# Fitting a nanobody to the C2 domain of DOCK7

How does a binder grip a surface where charged groups lie among aromatic rings? Covering a charge costs it contact with water, while rings need partners that fit closely. This site on the C2 DOCK-type domain of mouse Dedicator of cytokinesis protein 7 poses both problems, mixing glutamates, tyrosines and histidines across strands and loops.

Target sequence: RNLLYIYPQSLNFANRQGSARNITVKVQFMYGEDPSNAMPVIFGKSSCSEFSKEAYTAVVYHNRSPDFHEEIKVKLPATLTDHHHLLFTFYHVSCQQKQNTPLETPVGYTWIPMLQNGRLKTGQFCLPVSLEKPPQAYSVLSPEVPLPGMKWVDNHKGVFNVEVVAV

Starting nanobody sequence: EVQLVESGGGLVQAGGSLRLSCAASGFTFSSYGMYWYRQAPGKQRVVVASIFPSGRIFYSNSVKGRFTISRDNAKNTVYLQMNSLKPEDTAVYYCARIDYSGGLLRYHWGQGTQVTVSS

A model of the two together, with the target as the first chain:
């Protein structure tokens, strides 16, 4: 039974143009690039017997460089391919929290391919974050290699710290 | 029903210490990550520390090295030891459990305990 633990740690949007100050991270385990292909492999808490297609960190308010306090547990599929990857989507959450439903605006994207040279990609990462939705076929690409014409937070510097541990 | 009850707050001089406790009931305590948040007057609640069933612990930068989170699963209790307290630590401190449901976060809060640090 292969488990993956994901620890979003910190984000540095100090040099991101715009006003992303109330930040949450959505984490999905993907097969391919279609958003409907988020796999239901994320464990719920003890009150939930079902797997989820996504997990969010708690929102960190009024901080452009938040520290996240989150542990996300994933059941790895028995067979991994080059199309399997972790997708991180960063949202700004509206200050209109007086309404019952917060308004989420995407403010960045990054990802980790699950395989590198046929091996499970784990450890400590400091990832660049794209300002735009990832391009077609992004799942076979690494965000660490800049693509021509893509816009990146802080000129492609690593801004998102995340740890991935296989058990 | 999930219940979280904080205690141990009070008035303390800068440089002093306090230990907060949060008694939990209505769920399998050992299976959940537990969080401490604080809310200063006029500010939103912000996380200061968290502890997970795996044993992993996280602190915000503002309290790292000064605060220690721990849990006692036999007593269904999470603690926050607060040392080297500063006036900027003045806040209502909340114990929390956070769930996912359908892509939505649900917070389970206690009623909070006031910590006031005088200079």
């Amino acid at each position: 039974r292969n488990l993956l633990y994901i620890y979003p740690q910190s984000l540095n949007f100090a040099n991101r143009q715009g006003s992303a100050r109330n930040i949450t991270v959505k984490v999905q385990f993907m097969y391919g690039e279609d958003p409907s292909n988020a796999m239901p492999v994320i464990f719920g808490k003890s009150s939930c017997s079902e797997f989820s297609k996504e997990a969010y960190t708690a929102v960190v308010y009024h901080n452009r460089s938040p520290d996240f306090h989150e542990e996300i547990k994933v059941k790895l599929p028995a067979t991994l391919t080059d199309h399997h990857h972790l997708l991180f989507t960063f949202y700004h959450v509206s200050c209109q929290q007086k309404q019952n439903t917060p308004l989420e605006t995407p403010v960045g994207y990054t990802w980790i391919p699950m395989l590198q040279n046929g091996r499970l990609k784990t450890g400590q990462f400091c990832l660049p974050v794209s300002l735009e939705k990832p391009p077609q076929a992004y799942s076979v690409l690494s965000p660490e290699v800049p693509l021509p014409g893509m816009k990146w937070v802080d000129n492609h510097k690593g801004v998102f710290n995340v740890e991935v541990v296989a058990v | 029903e999930v219940q979280l009850v904080e205690s141990g707050g009070g008035l303390v001089q800068a440089g002093g210490s306090l230990r907060l406790s949060c008694a939990a009931s209505g769920f399998t305590f050992s299976s959940y990550g537990m969080y401490w948040y604080r809310q200063a007057p006029g500010k939103q609640r912000v996380v200061v520390a968290s502890i997970f069933p795996s044993g992993r612990i996280f602190y915000s930068n503002s309290v790292k090295g000064r605060f220690t989170i721990s849990r006692d699963n036999a007593k269904n209790t999470v603690y926050l030891q607060m040392n080297s307290l500063k006036p900027e630590d003045t806040a209502v401190y909340y114990c929390a459990r956070i769930d996912y449901s359908g892509g939505l976060l649900r917070y389970h809060w206690g009623q909070g305990t006031q910590v006031t640090v005088s200079s």

Every complex here is a model, and every outcome is computed rather than measured. Residues are numbered sequentially along each chain, not by an antibody scheme. Each design makes one edit to the incumbent, the best binder so far.

## CDR2 and the target's strand edges

Q: Does Arg56 to Ala, in CDR2, make the binder–target association less stable?

A: Yes, it is predicted to be less stable. The arginine lies against target Tyr7 and forms a salt bridge with target Glu163. Alanine is too short and uncharged to do the same, which may explain the loss, though the variant has no reliable pose. Arginine stays.

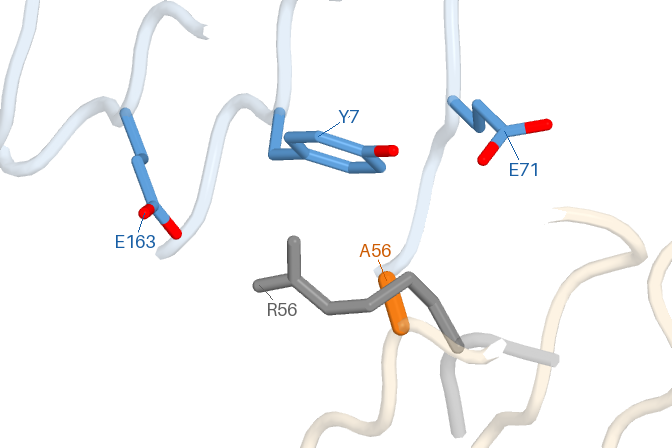
Arg56 to Ala, with the old side chain gray, the new one orange, and target Tyr7, Glu71 and Glu163 blue. The close-ups each come from a single predicted structure, whose polar contacts are dashed; only those that persist from model to model count as bonds in the text.

Q: Is the Phe58 to Trp variant a poorer binder than the incumbent?

A: Yes, it is predicted to be poorer. This CDR2 phenylalanine rests against target Tyr7 and His69. With tryptophan, the binder's placement becomes uncertain, perhaps because the larger ring does not fit. The edit is dropped.

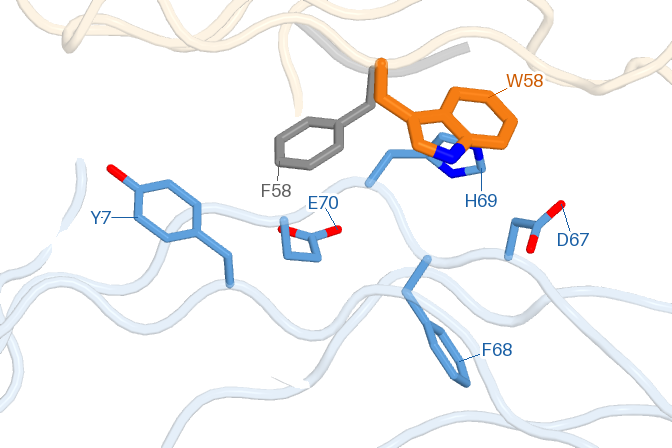
Phe58 to Trp, near target Tyr7, Phe68 and His69.

Q: Would Ser50 to Tyr leave the nanobody binding any differently from the incumbent?

A: Yes, more weakly in the prediction. This small CDR2 serine touches target His69 and hydrogen-bonds to it. A bulky tyrosine probably crowds that contact, although no trustworthy pose emerges to confirm it. Serine stays.

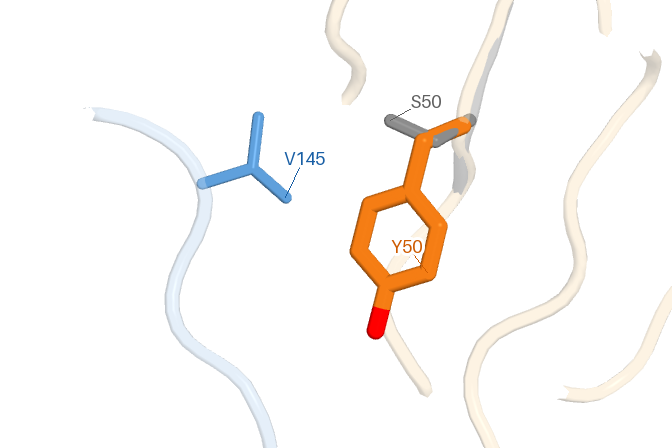
Ser50 to Tyr, with the old binder laid onto the new pose and target Val145 drawn.

Q: Say the binder carries Phe58 to Tyr. Gain, loss, or no real change in binding?

A: A predicted loss. Tyrosine adds only a hydroxyl to the ring that meets target Tyr7 and His69, yet the complex cannot be modelled with confidence. Together with the tryptophan result, this suggests a close fit around phenylalanine, which is kept.

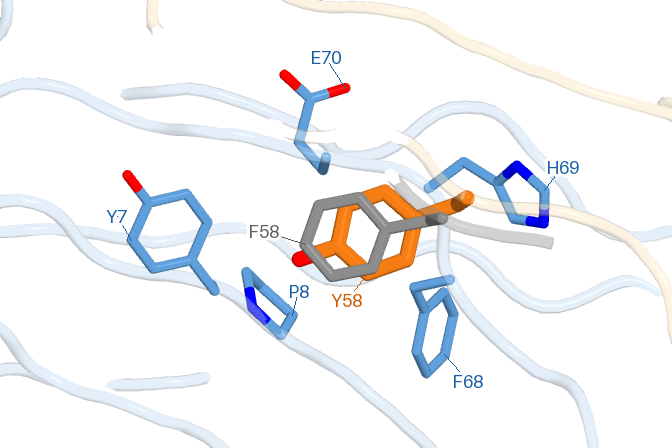
Phe58 to Tyr, near target Tyr7, Pro8 and His69.

## The CDR3 face

Q: With Gly103 to Ile, would the binder hold the target more firmly?

A: Yes, a firmer hold is predicted. Glycine only grazes target Glu54 and Tyr56, whereas isoleucine settles against target Tyr56 and Glu104. Elsewhere, binder Tyr32 and Tyr35 lose hydrogen bonds to the target's Ser47 backbone and Glu70 respectively, and binder Gln44 leaves target Tyr61. The added hydrocarbon packing seems to outweigh these losses. This design becomes the incumbent.

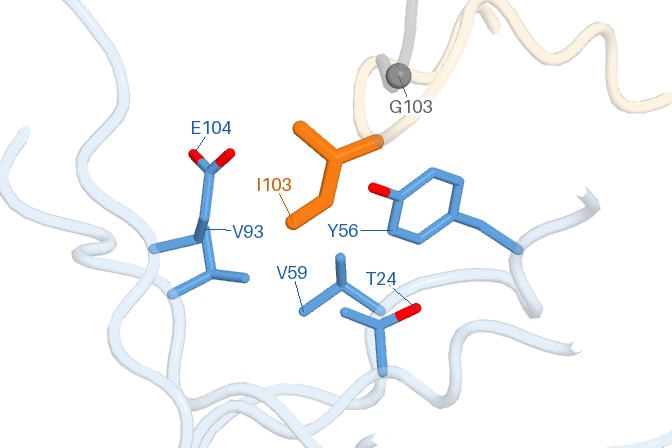
Gly103 to Ile, with the old binder laid onto the new pose, near target Thr24, Tyr56 and Glu104.

Q: Tell me whether Tyr100 to Arg affects how the nanobody binds.

A: It doesn't appear to, as predicted binding is about level. Tyrosine contacts target Lys45, Thr57 and Ala58 and hydrogen-bonds to target Glu70. Arginine makes a salt bridge with that glutamate, while binder Tyr32 and Ser54 gain hydrogen bonds to target Ser46 and Tyr7 respectively. However, it gives up the ring's packing and puts positive charge near target Lys45, so the effects may cancel. Tyrosine stays.

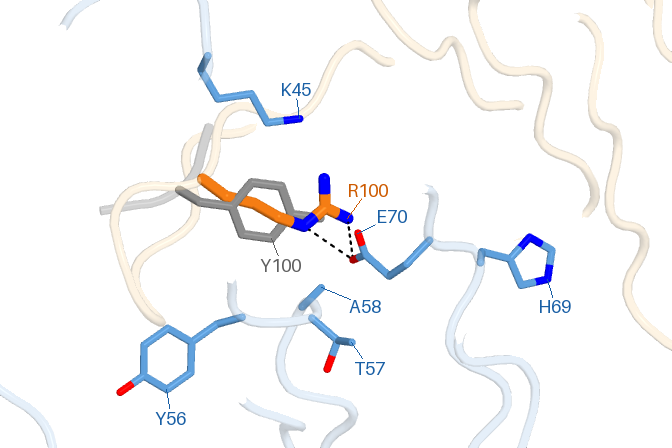
Tyr100 to Arg, near target Lys45, Ala58 and Glu70.

Q: Does Leu105 to Val make the association less stable?

A: No, the computed association is far more stable. Both side chains sit against target Ala58, so the contacts do not explain the gain. Valine is shorter and branches nearer the backbone, which might suit the loop's shape. The edit is carried forward.

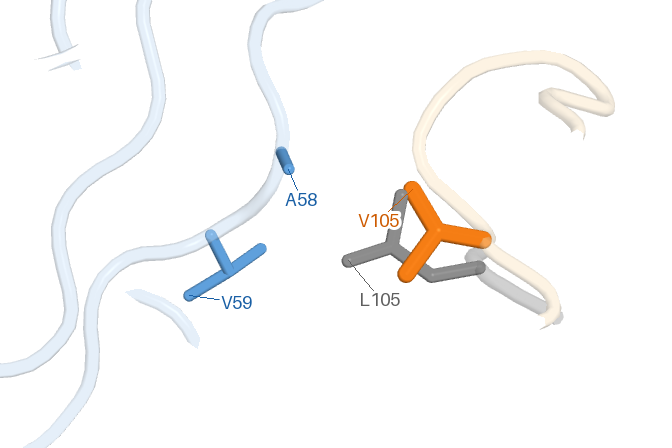
Leu105 to Val, beside target Ala58 and Val59.

## CDR1 and the target's lysine loop

Q: Is the Tyr32 to Ser variant a poorer binder than the incumbent?

A: No, it is predicted to be equivalent. Tyrosine leans on target Ser46, while serine finds no lasting partner. The pose shifts: binder Tyr35 and Ser50 lose their hydrogen bonds to target His69, and binder Gln44, in the framework, gains others to the target's His62 backbone and Asn63. These changes may offset each other. The incumbent stands.

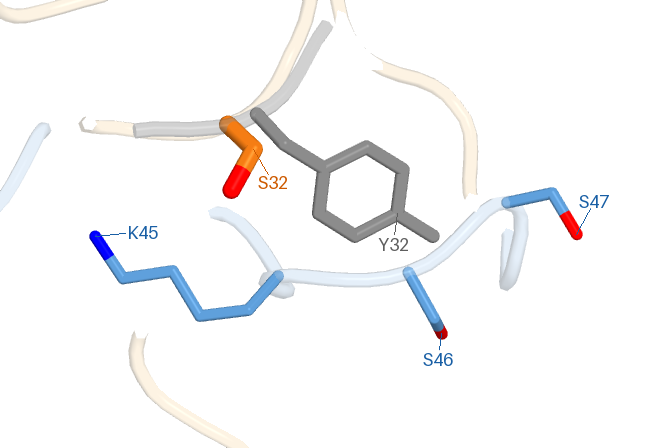
Tyr32 to Ser, beside target Lys45, Ser46 and Ser47.

Q: Would Ser31 to His leave the nanobody binding any differently?

A: No, modelled binding is essentially unchanged. Either residue merely brushes target Lys45, so the larger side chain probably has little to engage. Serine remains.

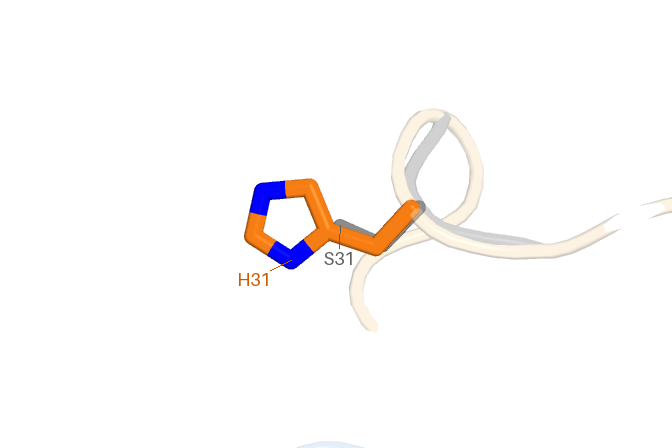
Ser31 to His, with no target residue close enough to draw.

## In and around the CDR2 and CDR3 contacts

Q: Say Ser54 to Tyr goes into CDR2. Gain, loss, or no real change?

A: A large predicted loss. Serine hydrogen-bonds to target Glu71, and the variant has no dependable pose. Tyrosine also carries a hydroxyl, but at the far end of a ring that probably has no room here. The edit is dropped.

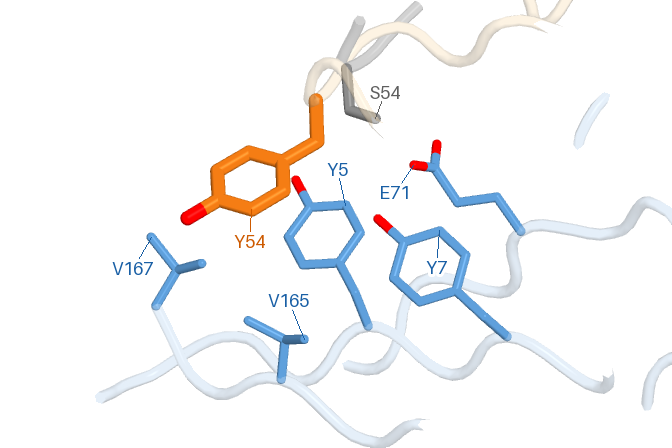
Ser54 to Tyr, near target Tyr5, Tyr7 and Glu71.

Q: With Asp99 to Glu in CDR3, would the binder hold on more firmly?

A: Yes, slightly more firmly in the prediction. The edit keeps the charge and lengthens the side chain by one carbon. Neither residue contacts the target steadily, leaving the small gain unexplained. This design becomes the incumbent.

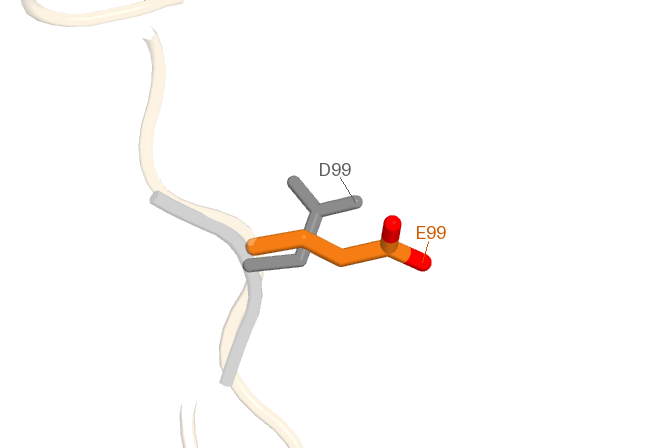
Asp99 to Glu, with no target residue near enough to show.

Q: Tell me whether Ile57 to Ala, in CDR2, affects binding.

A: It doesn't appear to in the model. Although flanked by binder residues that touch the target, this position makes no consistent contact with either side chain. Binder Ile103 picks up target Pro102, while binder Phe58 loses touch with target His69. Isoleucine is retained.

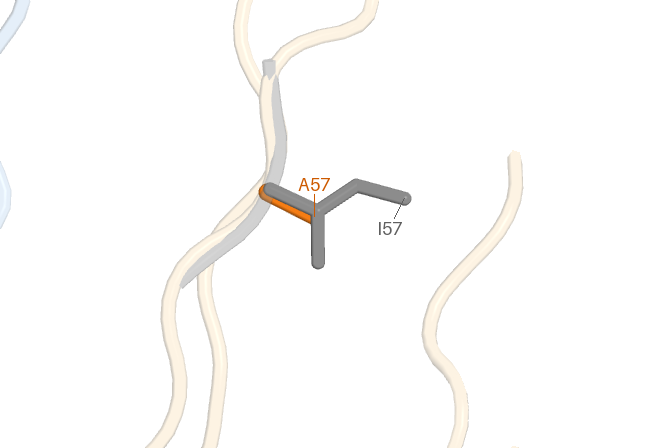
Ile57 to Ala, with no target residue within drawing range.

Q: Does Phe58 to Ser make the association less stable?

A: Yes, it is predicted to be far less stable. Serine still touches target His69 and even hydrogen-bonds to it, but no longer reaches target Tyr7. Binder Tyr35 and Ser54 lose hydrogen bonds to the target's His69 backbone and Tyr7 respectively, and new packing by binder Tyr32 and Phe52 apparently cannot compensate. With tryptophan and tyrosine also faring worse, the position seems to need phenylalanine's size and nonpolar character. The incumbent stands.

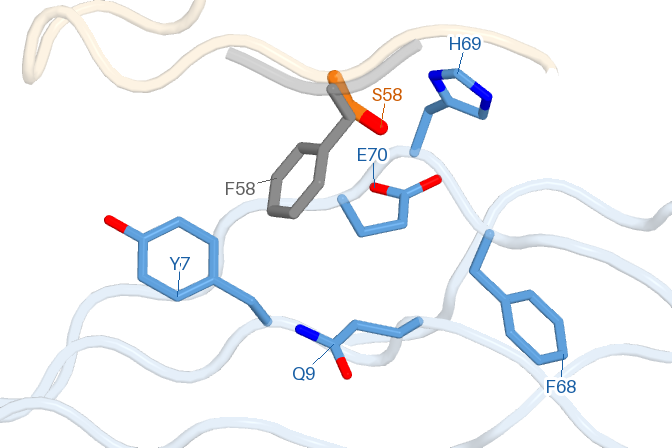
Phe58 to Ser, near target Tyr7, Gln9 and His69.

Q: Is the Pro53 to Asp variant a poorer binder than the incumbent?

A: Yes, it is expected to be far poorer. This CDR2 proline only skims target Glu71. Aspartate forms a salt bridge with target Lys73 but brings negative charge close to that glutamate. Binder Ser54 loses its hydrogen bond to target Tyr7, and binder Tyr100 its packing against target Glu70, though binder Glu99 and Ile103 gain contacts. Charge repulsion and the loss of proline's rigidity are both plausible causes. Proline stays.

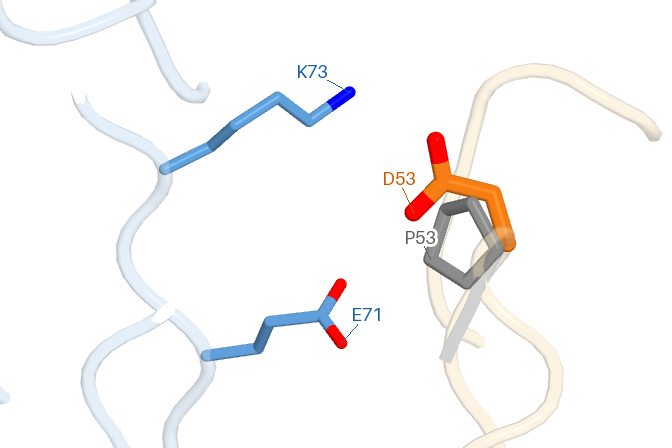
Pro53 to Asp, beside target Glu71 and Lys73.

## The whole interface

The best design combines Gly103 to Ile, Leu105 to Val and Asp99 to Glu. It is predicted to bind far better than the start, and its interface is modelled with confidence.

Final sequence: EVQLVESGGGLVQAGGSLRLSCAASGFTFSSYGMYWYRQAPGKQRVVVASIFPSGRIFYSNSVKGRFTISRDNAKNTVYLQMNSLKPEDTAVYYCARIEYSGILVRYHWGQGTQVTVSS

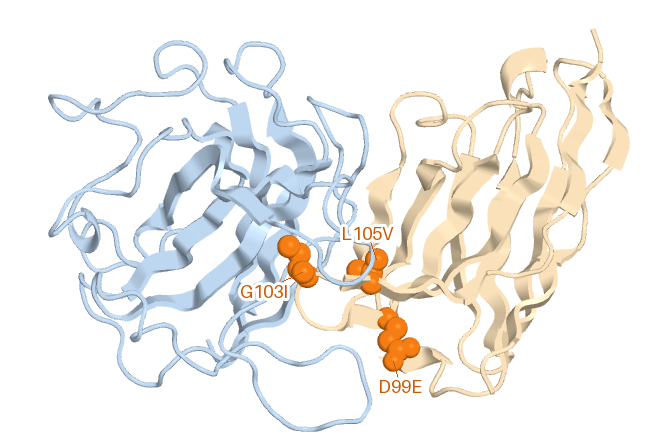
The final complex, with the target pale blue, the binder pale orange, and binder Glu99, Ile103 and Val105 as orange spheres.

The predictions favor a closely fitted CDR2 over target Tyr7, His69 and Glu71. On the binder, that means small hydrogen-bonding serines at 50 and 54, proline at 53, phenylalanine at 58, and an arginine at 56 that reaches target Glu163. Binder Tyr35, Val47 and Phe52 also meet target His69, though no edit tests them.

In CDR3, they favor branched nonpolar side chains: Ile103 against target Thr24, Tyr56 and Glu104, and the compact Val105 against target Ala58. Binder position 100 can serve target Glu70 with either tyrosine or arginine, and glutamate is slightly preferred at binder position 99. Binder positions 31, 32 and 57 tolerate the replacements tried.

The changes to avoid, by these predictions, lie in CDR2: bulky rings in place of its contact serines, stripping away Arg56's side chain, altering Phe58's ring, and placing an acid beside target Glu71.